Designing a nanobody against a Sulfobacillus EthD family reductase

The target is an EthD family reductase from Sulfobacillus, and the sequence used here may be one domain of it. The binder is a 126-residue nanobody, numbered sequentially along its chain and not by an antibody scheme. All structures and binding outcomes here come from computational prediction, and none has been tested in an assay.

Target sequence: MVSLFALYRRPADEAAFLDYYRNHHVPLARTMPGLLSLEWGHPSALAPGESAEWYIVAEMRFANRAAMDAALASSEGRAALRDVQQFAGNLVTMRVVNWE

Starting nanobody: QVQLVESGGGPVEAGGSLRLSCAASGRIPDDDLMAWFRQAPGKEREFLSVLKWSGELLSIADSVKGRFTMSRDPAKITVYLQMNGLKPEDTAVYYCAAAEGDLALFAPFWWAYDDWGQGTQVTVSS

The predicted pose of the binder on its target:
Amino acid sequence: MVSLFALYRRPADEAAFLDYYRNHHVPLARTMPGLLSLEWGHPSALAPGESAEWYIVAEMRFANRAAMDAALASSEGRAALRDVQQFAGNLVTMRVVNWE
Amino acid sequence: QVQLVESGGGPVEAGGSLRLSCAASGRIPDDDLMAWFRQAPGKEREFLSVLKWSGELLSIADSVKGRFTMSRDPAKITVYLQMNGLKPEDTAVYYCAAAEGDLALFAPFWWAYDDWGQGTQVTVSS
Repeated sequence: MVSLFALYRRPADEAAFLDYYRNHHVPLARTMPGLLSLEWGHPSALAPGESAEWYIVAEMRFANRAAMDAALASSEGRAALRDVQQFAGNLVTMRVVNWE
Repeated sequence: QVQLVESGGGPVEAGGSLRLSCAASGRIPDDDLMAWFRQAPGKEREFLSVLKWSGELLSIADSVKGRFTMSRDPAKITVYLQMNGLKPEDTAVYYCAAAEGDLALFAPFWWAYDDWGQGTQVTVSS
């Protein structure tokens, strides 16, 4: 089991960013072949009243690394990656987790 | 689509130098990416370096920083990888790759690249 995490810093226009993310980017990302699940949310700081470093965290799960790589290499995956570069290229960090 | 042909690989003694070349078979848009990767037996393909065809060096892997230098010759439509201070762990097949610039954020990842050369073997003896 492998997860691809997308971590987004706070944008200047949060409402516009969230509207695009929810209504355009997420539906596009859900078309990737071999994607088992996509969940996303707004992290909070552990301490009340403090700002979280990340504005949005998304987890995309795949059966294994090969399935993730095939998904990202597909026409659907490449379209999603181009989209993330376009709307969030200066804000996004991506990481892979290989679950024990 | 562009055809890529690597050359300049071969055997070399530890501490030595090699210069790899990758000739492209057609025009490369200024915003497109050209990159070097390598793959050792039993290992995943490792990113080494990437530039935009305009000449802007975008990134070089920490594992080779200070030893490897990427450059281009626009007249020959060729990119180079100058490798100095070679070590036995640099033994691998070295690949040249090309991609459209709209995937620049993902330039270190092999799945971002559309066109690949056949590879050239570099073997570093101790």

The target's site is largely helical. It offers the nonpolar Leu72, Ala73, Leu81 and Val84 alongside the charged or polar Asp69, Arg78, Arg82 and Gln85, with Gly89 in a loop and Val92 and Met94 in strand structure. The nanobody meets it through CDR3, the loop that includes binder positions 99 to 114. Each step makes swaps in the parent sequence, meaning the best design so far, and is judged against it.

The first step swaps phenylalanine 109 to tyrosine, where the old ring has no lasting contact with the target. The swap is computed to be favorable and is kept. Tyr109 also stays clear of the target, while binder Asp102 loses a backbone hydrogen bond to Gln85 and binder Phe106 leaves Val84. These contacts do not explain the gain.

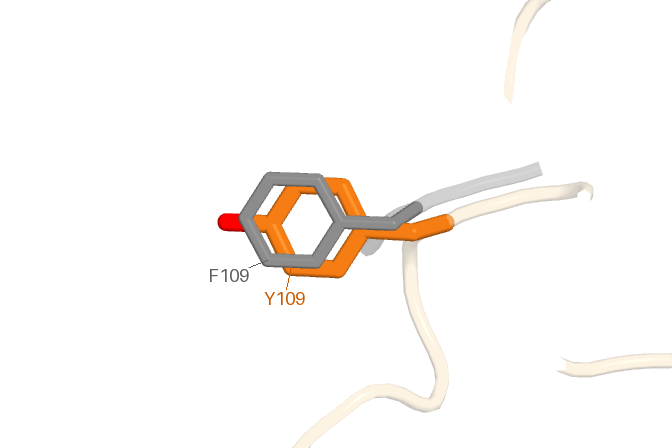
Phenylalanine 109 to tyrosine, with the old side chain gray and the new one orange; target residues, blue in these close-ups, are too distant to appear. In every panel, a dashed line is a polar contact in that particular model; only those that persist from model to model count as bonds in the text.

Next come glutamate 100 to aspartate and aspartate 114 to glutamate. The old residues form salt bridges with target Arg82 and Arg78, respectively. Computed to be strongly favorable, the pair enters the parent sequence. Asp100 keeps its bridge, whereas Glu114 only rests against Arg78. Binder Asp102 also loses its bridge to Arg82, and Trp111 its backbone hydrogen bond to Arg78. The resized acids may fit better, but the contacts leave the gain unexplained.

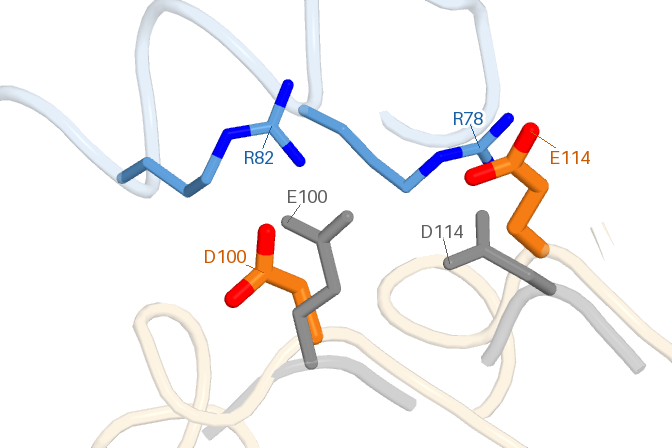
Glutamate 100 to aspartate and aspartate 114 to glutamate, with target Arg78 and Arg82.

Step three combines aspartate 100 to glutamate with aspartate 102 to methionine. Asp100 bridges to target Arg82, and Asp102 lies against that arginine and makes a backbone hydrogen bond with Gln85. The result is computed to be unfavorable. Glu100 retains the bridge, while Met102 touches Arg82 and Gln86 without the hydrogen bond. Methionine may be too bulky here, though either swap could be responsible.

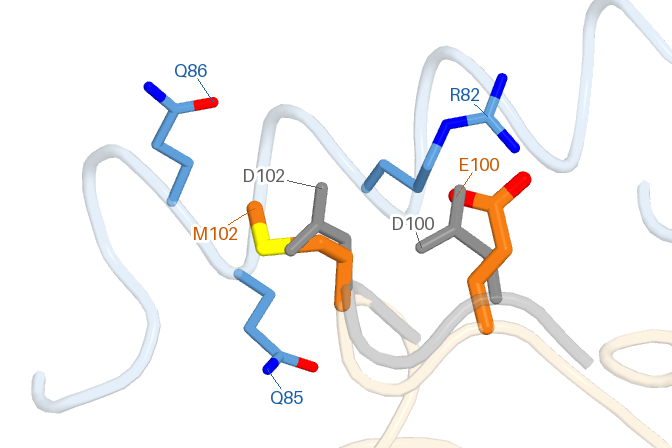
Aspartate 102 to methionine and aspartate 100 to glutamate, with target Arg82, Gln85 and Gln86.

Step four changes phenylalanine 106 to arginine and tyrosine 113 to phenylalanine. Phe106 sits against target Leu81 and Met94, and Tyr113 grazes Arg78. This variant is computed to be strongly unfavorable, and the model cannot place it reliably on the target. Putting a charge against nonpolar side chains is a likely cause, although the swaps are not separated.

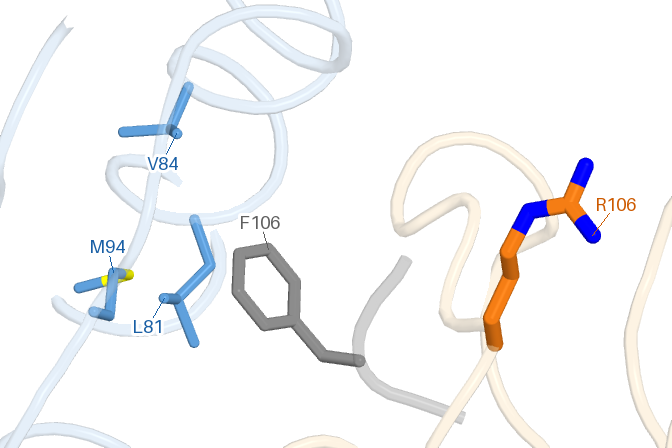
Phenylalanine 106 to arginine, laid onto the earlier design's pose, with target Leu81, Val84 and Met94.

Step five pairs aspartate 102 to histidine with tyrosine 113 to phenylalanine, replacing the same contacts with target Arg82, Gln85 and Arg78. It is computed to be unfavorable. His102 stays against Arg82 but drops the Gln85 hydrogen bond, a loss that new backbone bonds from binder Phe113 and Trp111 to Arg78 apparently do not offset. A pose survives with Phe113, which casts more suspicion on Arg106 in the previous step.

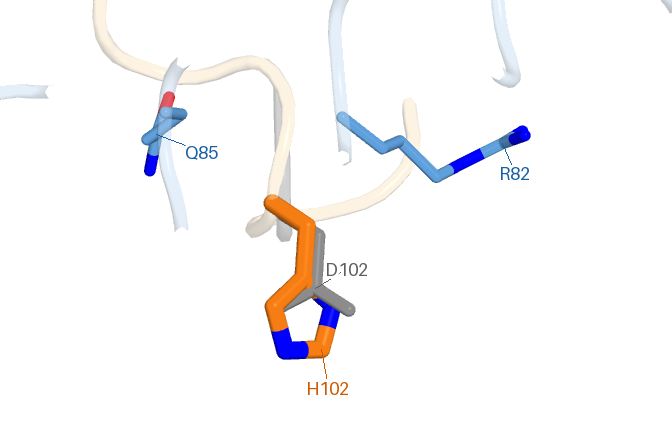
Aspartate 102 to histidine, with target Arg82 and Gln85.

Step six swaps proline 29 to phenylalanine, in CDR1 and away from the interface, and aspartate 102 to glycine, at the Arg82 and Gln85 contact. The combination is computed to be favorable and carries forward. Phe29 does not engage the target, and Gly102 only brushes those residues. Evidently the aspartate's hydrogen bond is dispensable. Position 102 may prefer a small, flexible residue, though Phe29 could contribute indirectly.

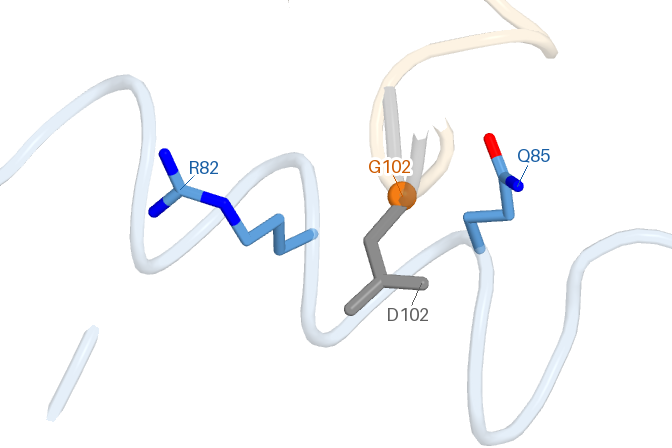
Aspartate 102 to glycine, with target Arg82 and Gln85.

The seventh step is proline 108 to arginine, at a position with no regular target contact. Its effect is computed to be neutral, so the parent sequence stays. Arg108 finds no partner either, which probably explains the tolerance.

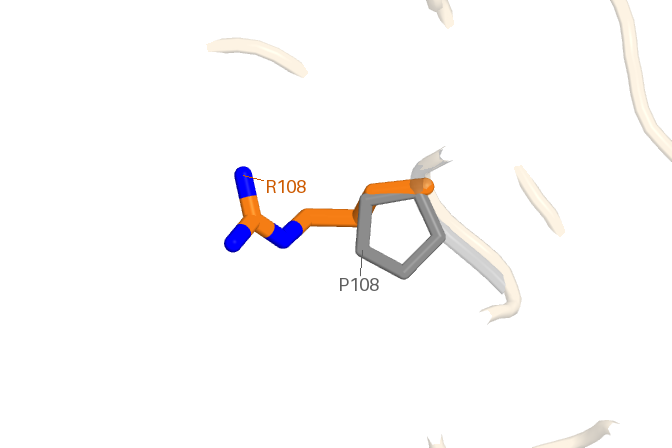
Proline 108 to arginine, with no target residue near enough to draw.

In step eight the swaps are leucine 103 to proline and leucine 105 to arginine. Leu103 nestles against target Arg78, Leu81 and Arg82, while Leu105 lies along Gln85 and makes a backbone hydrogen bond with it. The outcome is computed to be strongly unfavorable, with no dependable binding arrangement. Proline may distort the loop, arginine may bring charge to a nonpolar spot, or both.

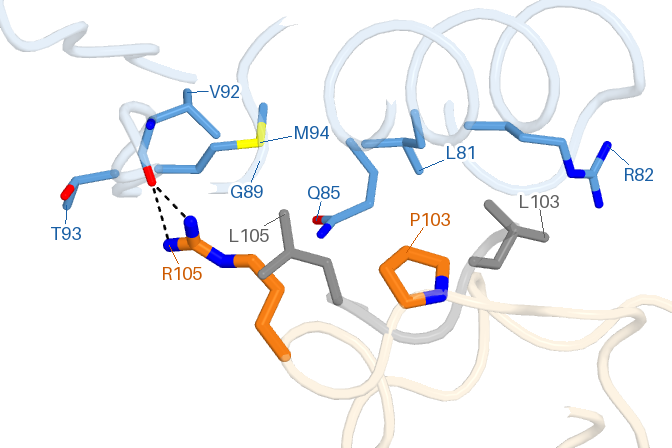
Leucine 105 to arginine and leucine 103 to proline, with target residues including Leu81, Arg82, Gln85 and Val92.

Step nine tries leucine 103 to phenylalanine, at that same contact, with alanine 112 to glycine, where the alanine just reaches target Arg78. Together they are computed to be strongly unfavorable. Both new residues keep the old partners, so contacts alone do not explain this. The ring may fit poorly, and glycine may loosen the loop.

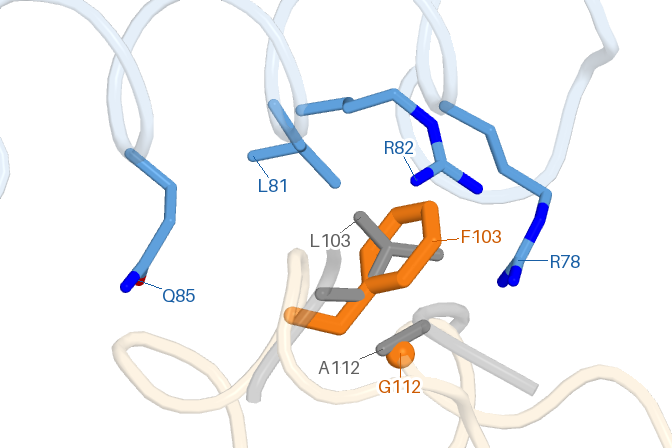
Leucine 103 to phenylalanine and alanine 112 to glycine, with target Arg78, Leu81, Arg82 and Gln85.

Step ten joins alanine 104 to arginine with proline 108 to arginine. Of the old residues, only Ala104 engages the target, through a backbone hydrogen bond with Gln85. The pair is computed to be neutral and is not kept. Arg104 preserves the bond, plausibly because it needs no particular side chain, and Arg108 remains free.

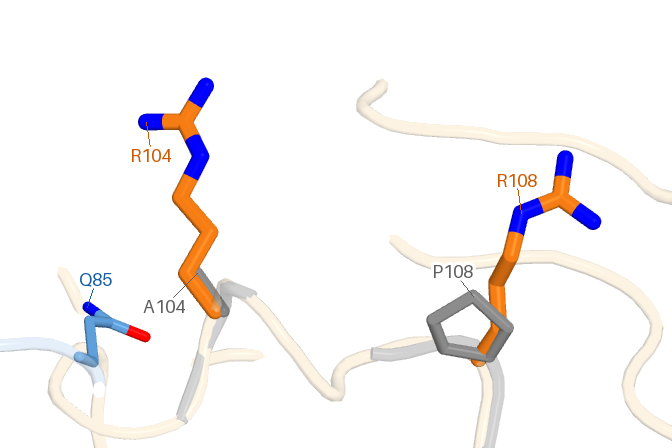
Alanine 104 to arginine and proline 108 to arginine, with target Gln85.

Step eleven makes aspartate 100 to valine, leucine 103 to isoleucine and alanine 104 to arginine. The old residues supply the Arg82 salt bridge, the contact around Leu81 and a Gln85 hydrogen bond. This set is computed to be strongly unfavorable. Val100 cannot form the bridge, Ile103 reaches only Leu81, and Arg104 scarcely meets Gln85, which also loses its bond with binder Gly101 and its packing with Leu105. Since Arg104 was tolerated before, the other swaps are likelier causes.

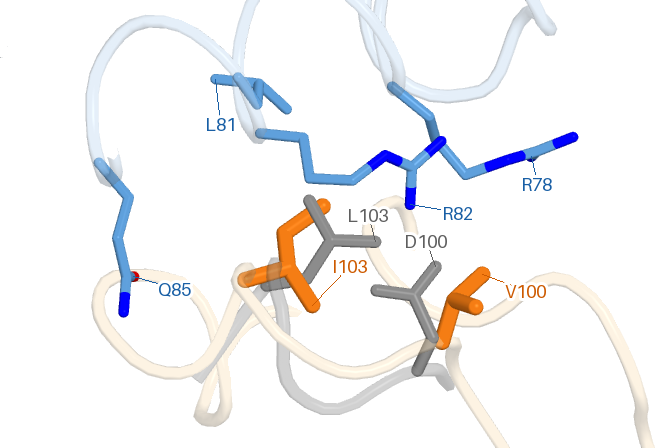
Leucine 103 to isoleucine and aspartate 100 to valine, with target Arg78, Leu81, Arg82 and Gln85.

Step twelve takes aspartate 100 to glutamate and alanine 104 to glycine, at the Arg82 bridge and a Gln85 backbone bond. The change is computed to be neutral and is set aside. Both interactions persist, binder Gly101 shifts its hydrogen bond from Gln85 to Arg82, and Glu114 forms a bridge with Arg78. At position 100, charge seems to matter more than length.

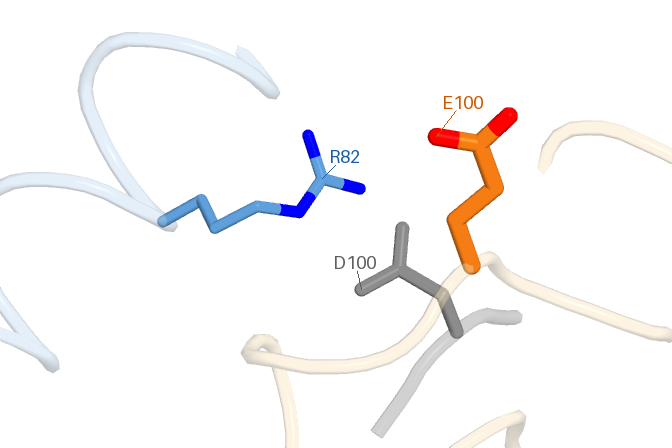
Aspartate 100 to glutamate, with target Arg82.

Step thirteen introduces alanine 99 to threonine, glycine 101 to proline and alanine 104 to glutamate. Ala99 is off the interface, while the other two make backbone hydrogen bonds with target Gln85. The trio is computed to be favorable and becomes the parent sequence. Those bonds remain, Thr99 stays off the target, and binder Glu114 gains a salt bridge with Arg82. Proline may stiffen the loop and glutamate may complement the arginine-rich site, but no swap can be credited alone.

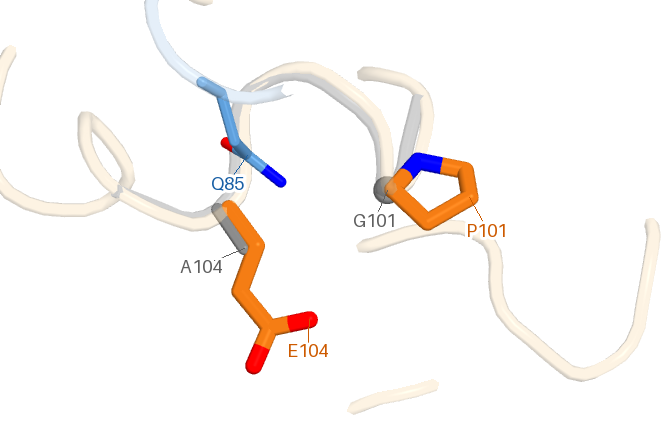
Glycine 101 to proline and alanine 104 to glutamate, with target Gln85.

Step fourteen tests leucine 103 to phenylalanine by itself, against target Arg78, Leu81 and Arg82. It is computed to be unfavorable. Phe103 keeps those neighbors, and binder Phe106 and Ala112 gain contacts, but Glu114 loses hold of both arginines. The larger ring probably nudges the loop out of its preferred fit.

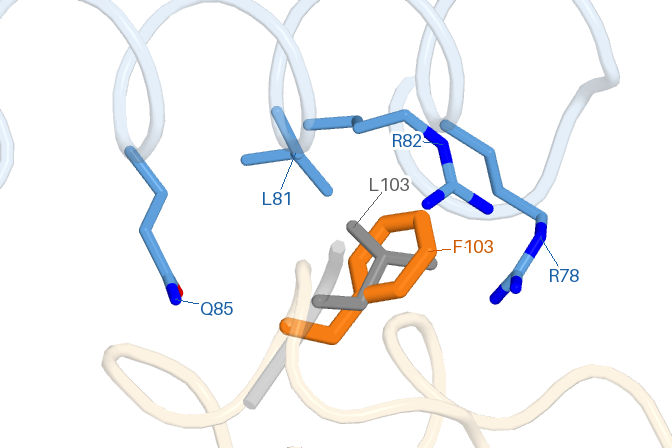
Leucine 103 to phenylalanine, with target Arg78, Leu81, Arg82 and Gln85.

Step fifteen swaps tryptophan 110 to phenylalanine and tryptophan 111 to phenylalanine. Trp110 covers target Asp69 and Ala73, and Trp111 covers Leu72, Ala73 and Leu81. The smaller rings are computed to be neutral, and the tryptophans stay. Only position 110's contact with Ala73 disappears, suggesting that either aromatic can cover this surface.

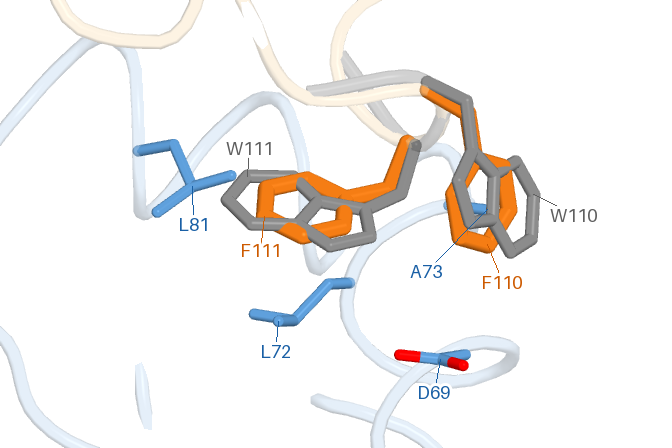
Tryptophan 111 to phenylalanine and tryptophan 110 to phenylalanine, with target Asp69, Leu72, Ala73 and Leu81.

Step sixteen combines leucine 103 to glutamate, leucine 105 to arginine and tyrosine 113 to aspartate. The leucines contact the target from Arg78 to Gln85, and the tyrosine skims Arg78. The variant is computed to be strongly unfavorable, and its placement is uncertain. Charges probably substitute poorly for the leucines' nonpolar packing, even near arginines.

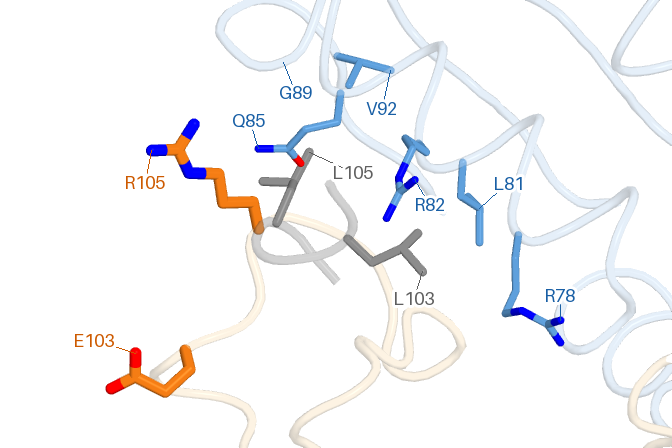
Leucine 105 to arginine and leucine 103 to glutamate, with target residues including Arg78, Leu81, Arg82 and Gln85.

Step seventeen makes aspartate 100 to glycine, phenylalanine 106 to glycine and alanine 112 to valine. The old residues bridge to target Arg82, cover Leu81 and Met94, and lightly touch Arg78, respectively. The result is computed to be strongly unfavorable, and no trustworthy complex emerges. Removing both an acid and an aromatic anchor is a plausible cause, and valine may add crowding.

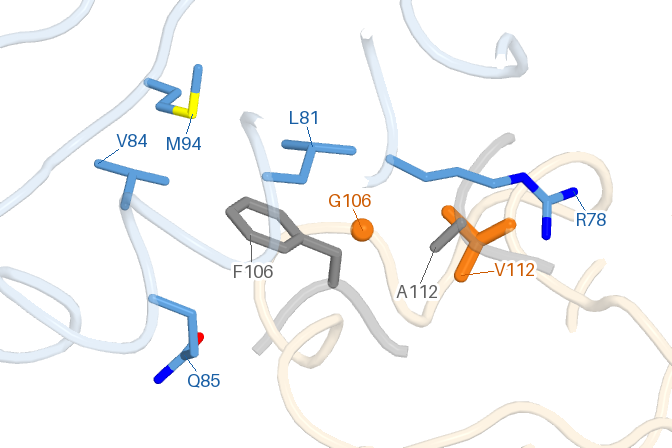
Phenylalanine 106 to glycine and alanine 112 to valine, with target Arg78, Leu81, Val84, Gln85 and Met94.

The best design is the one from step thirteen, carrying Phe29, Thr99, Asp100, Pro101, Gly102, Glu104, Tyr109 and Glu114. It is computed to be much more favorable than the start, with a confidently predicted interface.

Final nanobody: QVQLVESGGGPVEAGGSLRLSCAASGRIFDDDLMAWFRQAPGKEREFLSVLKWSGELLSIADSVKGRFTMSRDPAKITVYLQMNGLKPEDTAVYYCAATDPGLELFAPYWWAYEDWGQGTQVTVSS

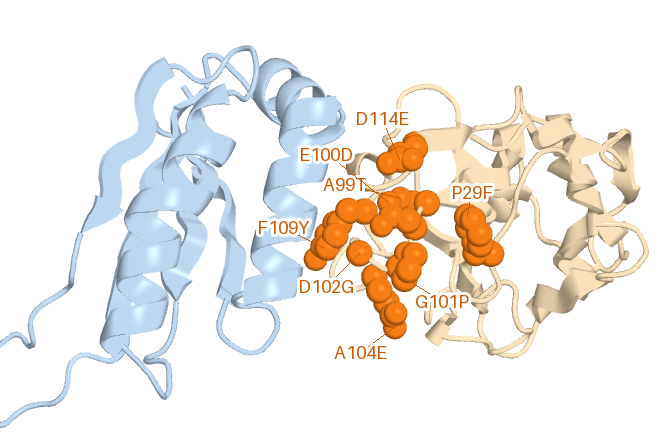
The final complex, with the target pale blue, the binder pale orange and side chains that differ from the start as orange spheres.

For this target, the predictions favor a CDR3 with nonpolar side chains around target Leu81: leucine at binder position 103, phenylalanine at 106 reaching Met94, and an aromatic at 111 reaching Leu72 and Ala73. Another aromatic at 110 covers Asp69. Acids at binder positions 100 and 114 complement target Arg82 and Arg78. Target Gln85 takes backbone hydrogen bonds from binder positions 101, 104 and 105, with varied side chains tolerated at 104 and leucine retained at 105. Glycine suits position 102 in the best design.

The predictions disfavor phenylalanine at 103. On the less direct evidence of combined swaps, they also argue against other replacements there, bulk at 102, loss of the acid at 100, arginine at 105, and a charged or absent side chain at 106.